Interviewer: How can a minibinder grip a surface where leucines and tyrosines lie among charged and polar side chains? That is the problem at this site on bacterial dihydroneopterin aldolase.

The target sequence: MKIDIEGLEFKCIIGILDFERVKKQKVIINLSFEYDFSNDKFIDYSEVVDLIKQTMKKEKFQLIEDAVLYLTELLNQTYEIKNLKLKISKPTILKDCIVSLSN

The starting 90-residue binder: SEEERREREIERISRRIVRLAKLKEEKEGTPEEKAIQRMIDELLRELSRVISGLPKEEKKRVYRKLMRSIIRAKGNINVVYAIARLAKKV

This is the structural model for those sequences.
């Protein structure tokens, strides 16, 4: 079974600039992963969303790279999943494009 | 059986950790937080001993179930991070 969580959007502290350390910015997170549904081991996607949001808000990452790596490891340890694809976007950092980083 | 007794002990320790993770969230930033964390650390050491004889994948499942219970209960997320580090070292 594959879960796709697309367009997970919220505000958090992220970035290295002085204003970024105090002003929340919108992030957009897209992820997908595979899991074995057949053994009563379903995954509650609302739990996954809550974990991602709480982590981003608590950790206040400076580099998006660190956020991607941290969440990748955390999700793989918390859930029995495989083929986790994770992308974090800062849609407001540049006027003419969306900057995103992926695992 | 021995397996049933171990499972009951895992459940007992896990329930206590979940309760303390909730209390830690309520007391975050207060002096009590440190004492609560010490209790959690002792219970995690006890859990590690109880599961030490289990295969690697069974130990991981115990830690995963515990982390998910804390998340579901809205417990302090730093406890989840600590357990994730333990699960990685298994």
């Amino acid at each position: 079974m594959k879960i796709d969580i697309e367009g997970l959007e919220f505000k958090c502290i992220i970035g290295i600039l002085d204003f970024e350390r105090v002003k929340k910015q919108k992030v957009i997170i897209n992820l997908s992963f595979e899991y074995d549904f057949s053994n009563d081991k379903f995954i509650d996607y609302s739990e996954v969303v809550d974990l991602i949001k709480q982590t981003m808000k608590k950790e206040k990452f400076q580099l998006i790279e660190d956020a991607v790596l941290y969440l990748t490891e955390l999700l793989n340890q918390t859930y029995e999943i495989k083929n986790l694809k994770l992308k974090i976007s800062k849609p407001t950092i540049l006027k003419d494009c969306i900057v995103s980083l992926s695992n | 059986s021995e397996e049933e007794r171990r499972e009951r002990e895992i459940e007992r320790i896990s329930r206590r950790i979940v309760r303390l993770a909730k209390l830690k969230e309520e007391k975050e930033g207060t002096p009590e937080e440190k004492a609560i964390q010490r209790m959690i650390d002792e219970l995690l050491r006890e859990l590690s001993r109880v599961i030490s004889g289990l295969p690697k994948e069974e130990k991981k499942r115990v830690y995963r179930k515990l982390m998910r219970s804390i998340i579901r209960a809205k417990g302090n997320i730093n406890v989840v991070y600590a357990i994730a580090r333990l699960a990685k070292k298994v």

Designer: Mainly through its third and fourth helices, which set hydrophobic groups against the target and add salt bridges. Every structure here, and every gain, loss or lack of change, is computed rather than measured.

Interviewer: What does p.Met67Ile do to the starting design?

Designer: It is predicted to be damaging. Met67, in the binder's third helix, rests against target Thr78, and with isoleucine no reliable binding arrangement emerges. Methionine's flexible, unbranched shape may matter.

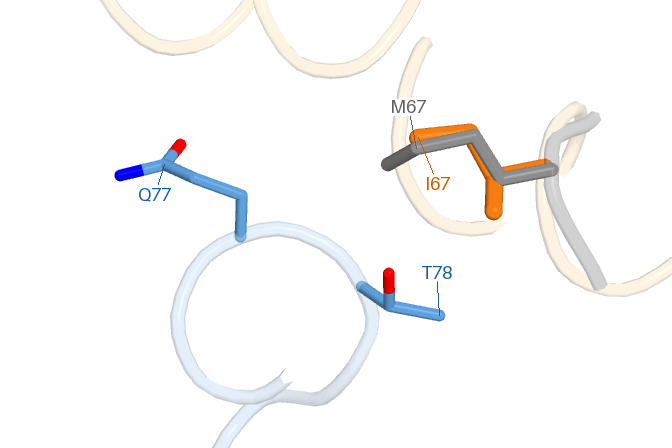
The p.Met67Ile mutation near target Gln77 and Thr78, with the old side chain gray, the new one orange and target residues blue. Only one of the repeated predictions is pictured each time, with dashes for its possible hydrogen bonds; the discussion ignores those that don't recur across predictions.

Interviewer: And p.Arg64Asn + p.Arg68Ile + p.Lys88Arg?

Designer: They are predicted to destabilize the complex greatly. Originally, binder Arg64 hydrogen-bonds to the target's Gln77 backbone, while binder Arg68 and Lys88 form salt bridges with target Glu47 and Glu73. The variant's placement is uncertain, and no single mutation can be blamed.

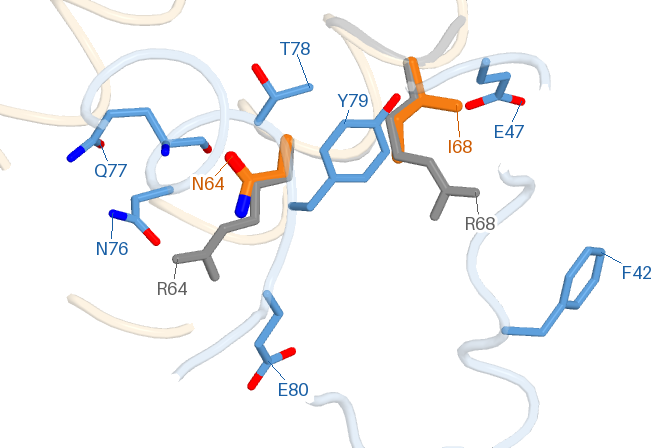
The p.Arg68Ile and p.Arg64Asn mutations overlaid on the earlier pose, near target Glu47, Gln77 and Tyr79.

Interviewer: What about p.Glu25Lys + p.Tyr81Phe + p.Ala84Gly?

Designer: This set is predicted to be very damaging, leaving no dependable pose. Binder Glu25 only grazes target Lys58. In the fourth helix, Tyr81 hydrogen-bonds to target Thr55 and Ala84 brushes target Leu74. Glycine might loosen that helix, but the effects cannot be separated.

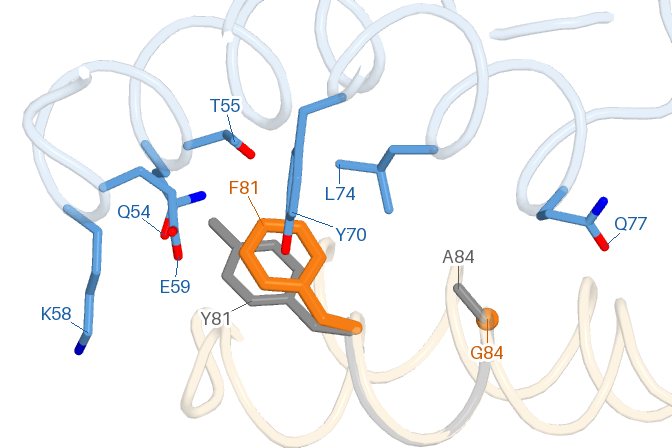
The p.Tyr81Phe and p.Ala84Gly mutations overlaid on the earlier pose, near target Thr55, Leu74 and Gln77.

Interviewer: How does p.Arg72Leu + p.Val80Ala fare?

Designer: The pair is predicted to destabilize the complex severely, and docking becomes uncertain. Leucine cannot reproduce the salt bridge from binder Arg72, in the third helix, to target Glu47. Binder Val80 makes only glancing contact with target Leu51.

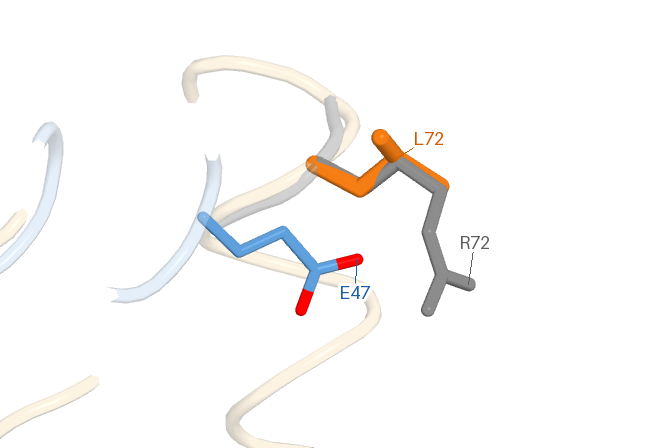
The p.Arg72Leu mutation overlaid on the earlier pose, beside target Glu47.

Interviewer: And p.Arg72Tyr alone?

Designer: It is predicted to be damaging, again without a trustworthy pose. Like leucine, tyrosine lacks a positive charge, which suggests that pairing with target Glu47 is useful.

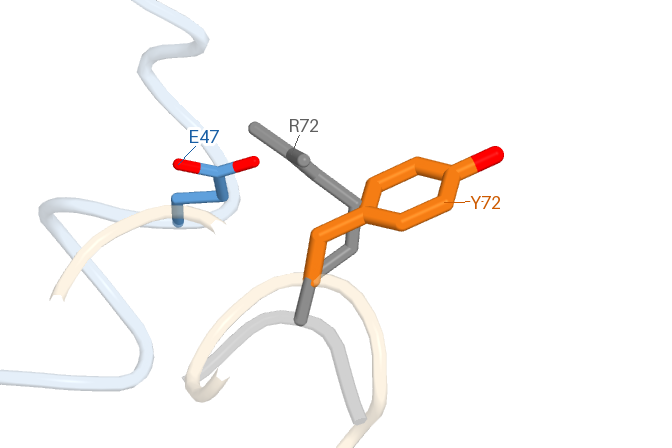
The p.Arg72Tyr mutation beside target Glu47.

Interviewer: What happens with p.Arg68Tyr?

Designer: This mutation is predicted to be highly damaging. Binder Arg68 pairs with target Glu47 and lies along target Tyr79, whereas the variant cannot be placed reliably. A rigid ring may be a poor substitute for a long, flexible, charged chain.

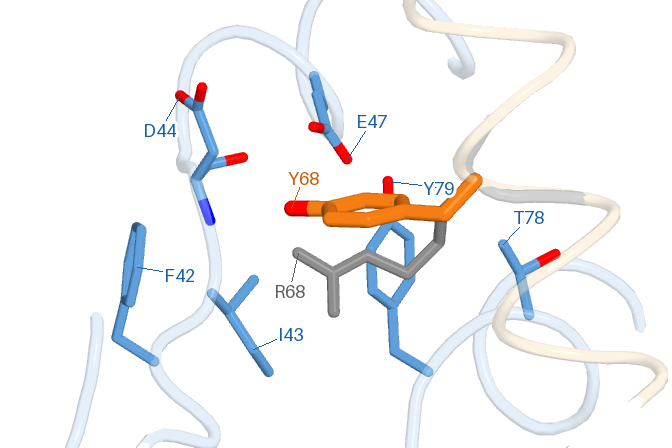
The p.Arg68Tyr mutation overlaid on the earlier pose, near target Glu47 and Tyr79.

Interviewer: And p.Tyr81Phe by itself?

Designer: It is predicted to be advantageous, giving the best design so far. The binder loses its hydrogen bond to target Thr55, but the ring still touches Thr55 and Leu74 and adds the target's Glu59 and Tyr70. Packing seems to matter more than the hydroxyl. The earlier setback with this mutation therefore probably came from its companions.

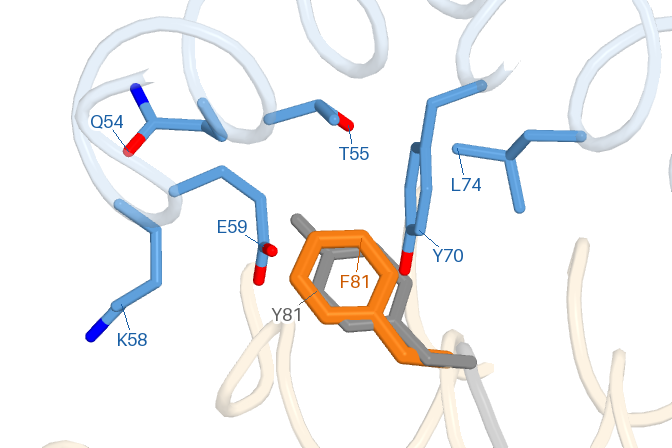
The p.Tyr81Phe mutation among target Thr55, Glu59, Tyr70 and Leu74.

Interviewer: On that background, what does p.Arg49Glu + p.Asn78Asp + p.Ala84Phe do?

Designer: The combination is predicted to stabilize the complex, and is carried forward. In the fourth helix, binder Asp78 turns a simple contact with target Lys58 into a salt bridge. Binder Phe84 nestles against the target's Tyr70, Glu73, Leu74 and Gln77, a patch alanine hardly reached. Binder position 49 has no lasting contact either way. These gains may together outweigh losses that include a salt bridge to target Asp50.

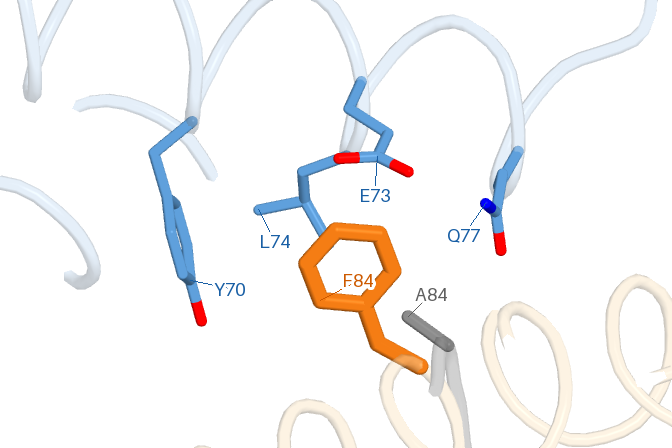
The p.Ala84Phe mutation among target Tyr70, Glu73, Leu74 and Gln77.

Interviewer: What about p.Lys88Glu?

Designer: It is predicted to destabilize the complex. The salt bridge from the fourth helix to target Glu73 gives way to neighboring negative charges, which probably repel. Binder Ile71 also loses touch with target Glu47.

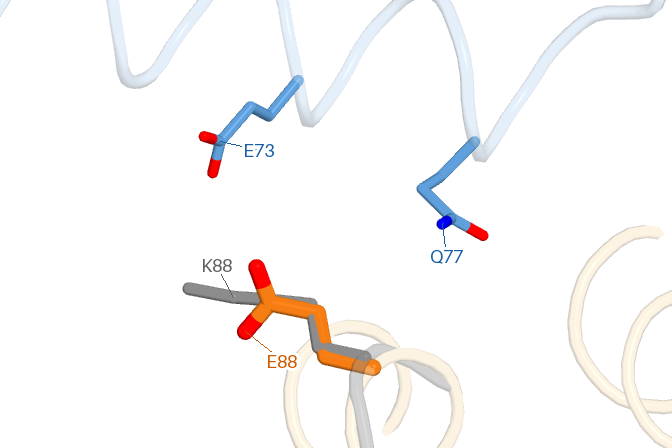
The p.Lys88Glu mutation near target Glu73 and Gln77.

Interviewer: And p.Arg45Glu?

Designer: It is predicted to be tolerated, with essentially no change, and is not kept. Neither side chain at this second-helix position engages the target consistently.

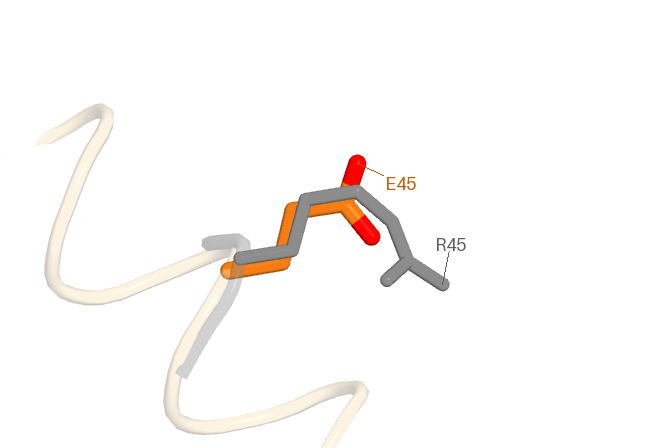
The p.Arg45Glu mutation, with no target residue close enough to draw.

Interviewer: How about p.Glu49Arg + p.Phe81Pro + p.Phe84Ala?

Designer: Together they are predicted to be severely damaging. Binder position 49 stays out of contact, but both rings are gone: Pro81 touches only target Leu74, and Ala84 only target Gln77. Lost packing is a likely cause, and proline may also distort the helix.

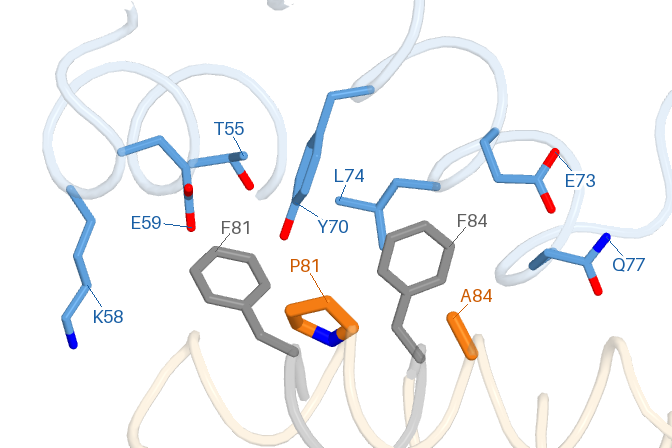
The p.Phe81Pro and p.Phe84Ala mutations near target Thr55, Tyr70, Leu74 and Gln77.

Interviewer: What follows from p.Arg64Ala + p.Arg85Asp?

Designer: The pair is predicted to stabilize the complex greatly, and becomes the best design so far. Binder Ala64 touches target Thr78 but gives up arginine's contacts with the target's Gln77 backbone and Tyr79. Binder Lys60 now makes a backbone hydrogen bond with target Gln77, binder Arg68 bonds to the target's Thr78 backbone, and binder Ala87 meets Gln77, although the salt bridge to target Glu73 goes. A smaller side chain may let the helix settle closer. Binder Asp85 has no persistent contact, but its contribution cannot be excluded.

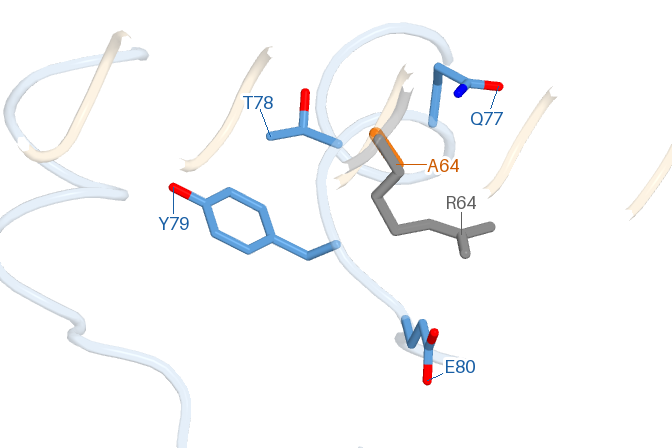
The p.Arg64Ala mutation near target Gln77, Thr78 and Tyr79.

Interviewer: From there, p.Met67Phe + p.Arg68Met + p.Phe81Ile?

Designer: They are predicted to be very damaging, with no credible pose. They disturb the binder's hold on the target's Gln77, Thr78 and Thr55 at once, and methionine cannot make the side-chain hydrogen bonds that arginine can.

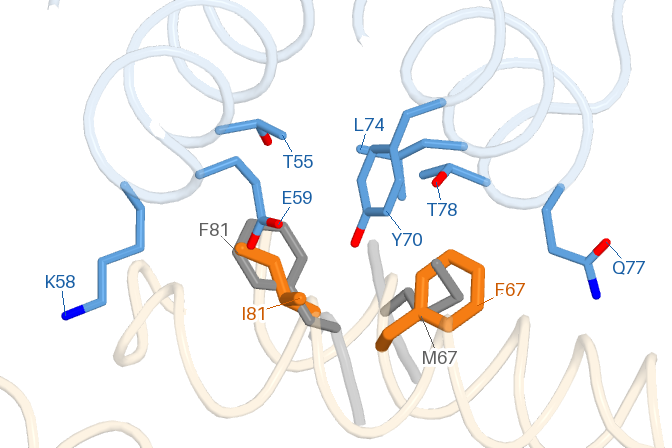
The p.Phe81Ile and p.Met67Phe mutations near target Thr55, Gln77 and Thr78.

Interviewer: And p.Ala64Ser + p.Arg68Pro?

Designer: This design is predicted to destabilize the complex sharply, and its placement is unresolved. Both original residues lean on target Thr78. Proline could kink the third helix, though serine's share is unknown.

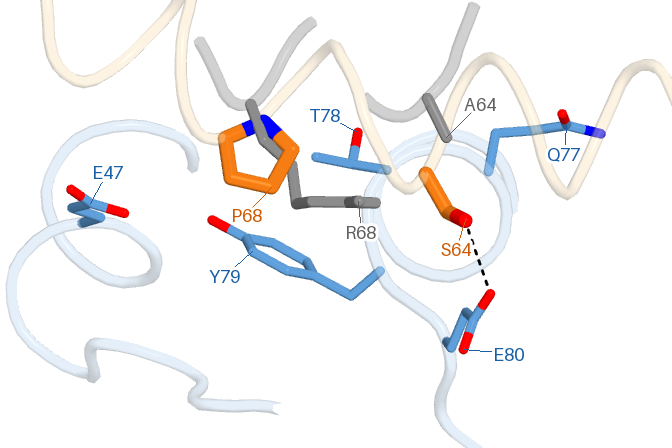
The p.Arg68Pro and p.Ala64Ser mutations near target Thr78 and Tyr79.

Interviewer: What about p.Arg68Tyr + p.Ile71Leu + p.Phe81His?

Designer: The trio is predicted to be strongly damaging. Binder Tyr68 hydrogen-bonds to the target backbone at Phe42 instead of Thr78. Binder Leu71 keeps isoleucine's contacts with target Glu47 and Leu51, and binder His81 adds hydrogen bonds to target Thr55 and Lys58. These may not make up for binder Arg68 and Ala64 no longer holding target Thr78.

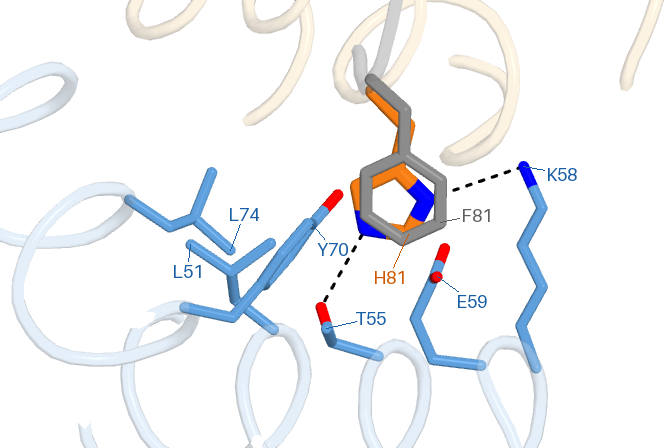
The p.Phe81His mutation near target Thr55 and Lys58.

Interviewer: How does p.Phe84Trp compare?

Designer: It is predicted to destabilize the complex substantially. Tryptophan touches the same target residues, yet binder Lys60 and Ala87 lose target Gln77. The larger ring may prop the partners apart.

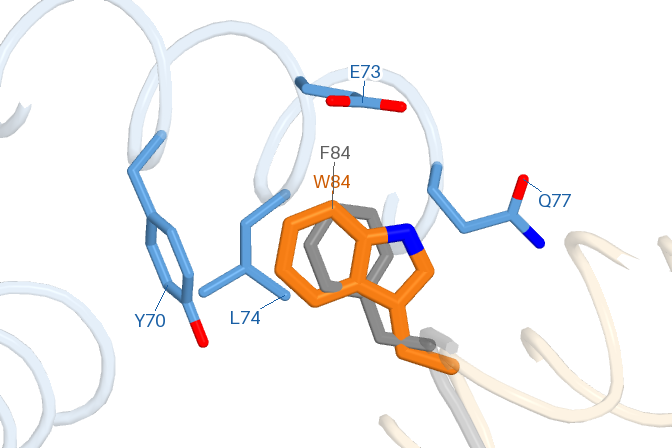
The p.Phe84Trp mutation among target Tyr70, Glu73, Leu74 and Gln77.

Interviewer: And p.Met67Tyr?

Designer: That is predicted to be very damaging. Tyrosine gains a hydrogen bond to the target's Gln77 backbone, and the salt bridge to target Glu73 returns. However, binder Lys60 and Arg68 lose their hydrogen bonds, and Ala64 leaves target Thr78. As with isoleucine, a less adaptable shape may fit badly.

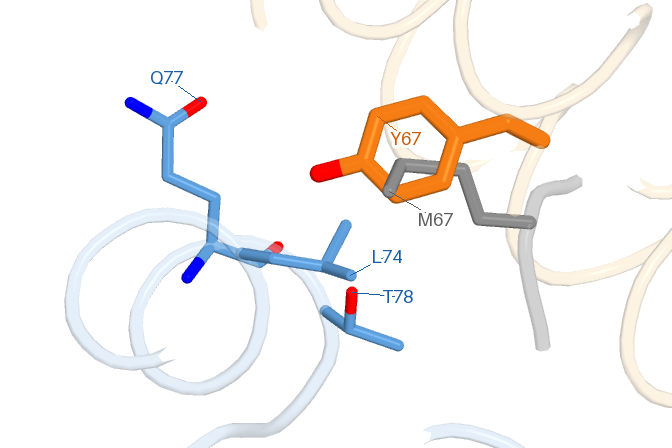
The p.Met67Tyr mutation near target Leu74, Gln77 and Thr78.

Interviewer: What does p.Lys56Arg + p.Ala64Arg do?

Designer: It is predicted to destabilize the complex greatly. Binder position 56 remains without a regular partner. Binder Arg64 regains the target's Gln77 backbone, while binder Lys60 and Arg68 lose their bonds to target Gln77 and Thr78. This supports a small residue at 64, without isolating its effect.

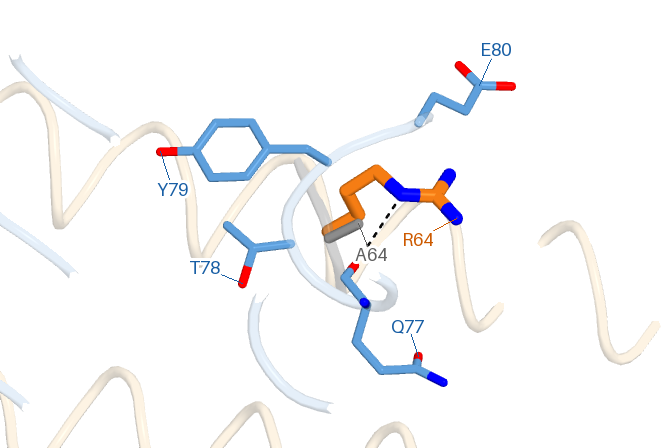
The p.Ala64Arg mutation near target Gln77, Thr78 and Tyr79.

Interviewer: And p.Phe84Met?

Designer: It is predicted to be highly damaging. Methionine reaches the same patch, but binder Lys60, Ala64 and Met67 lose contacts with target Gln77 or Thr78, and binder Asp78 nears the like-charged target Glu59. Phenylalanine's size and flat shape may position the whole interface.

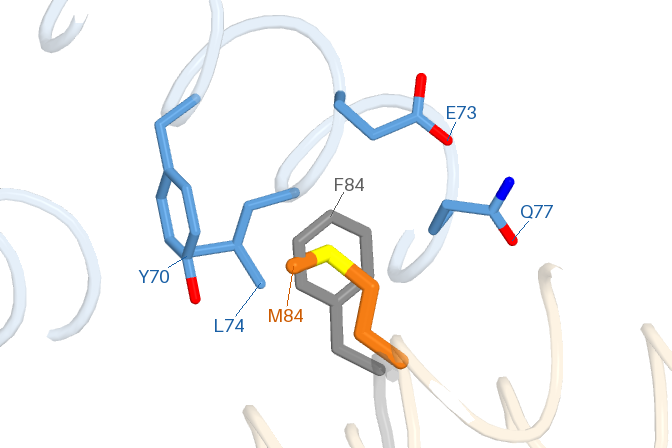
The p.Phe84Met mutation among target Tyr70, Glu73, Leu74 and Gln77.

Interviewer: Which design is best overall?

Designer: The one carrying p.Arg49Glu + p.Arg64Ala + p.Asn78Asp + p.Tyr81Phe + p.Ala84Phe + p.Arg85Asp. It is predicted to be far more favorable than the start, with a confidently modelled interface.

Its sequence: SEEERREREIERISRRIVRLAKLKEEKEGTPEEKAIQRMIDELLRELSEVISGLPKEEKKRVYAKLMRSIIRAKGNIDVVFAIFDLAKKV

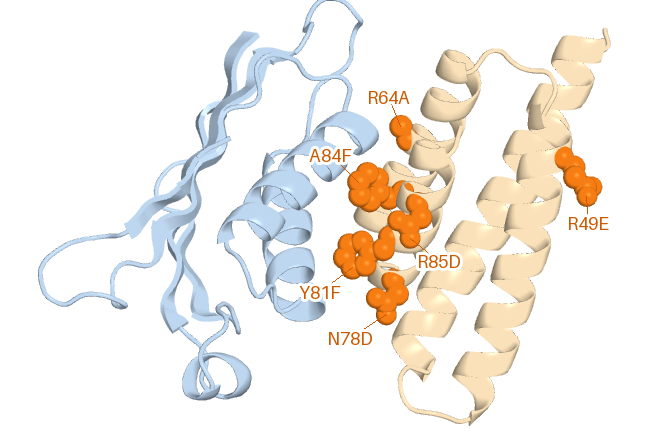
The final complex, with the target pale blue, the binder pale orange and side chains that differ from the start as orange spheres.

Interviewer: What does this target want from a binder?

Designer: The predictions favor phenylalanine at binder position 81, against target Thr55, and at 84, against the target's Tyr70, Glu73, Leu74 and Gln77. Around target Gln77 and Thr78, they favor flexible Met67, long Arg68 and probably small Ala64 on the binder. The best design also sets binder Ile71 on target Leu51, and pairs binder Arg72 with target Glu47 and binder Glu28 and Asp78 with target Lys58.

They disfavor an acid at binder position 88, branched or aromatic replacements at 67, a larger or floppier residue at 84, and probably proline in either contact helix. An added hydrogen bond is not expected to help if it costs the close fit around target Gln77 and Thr78.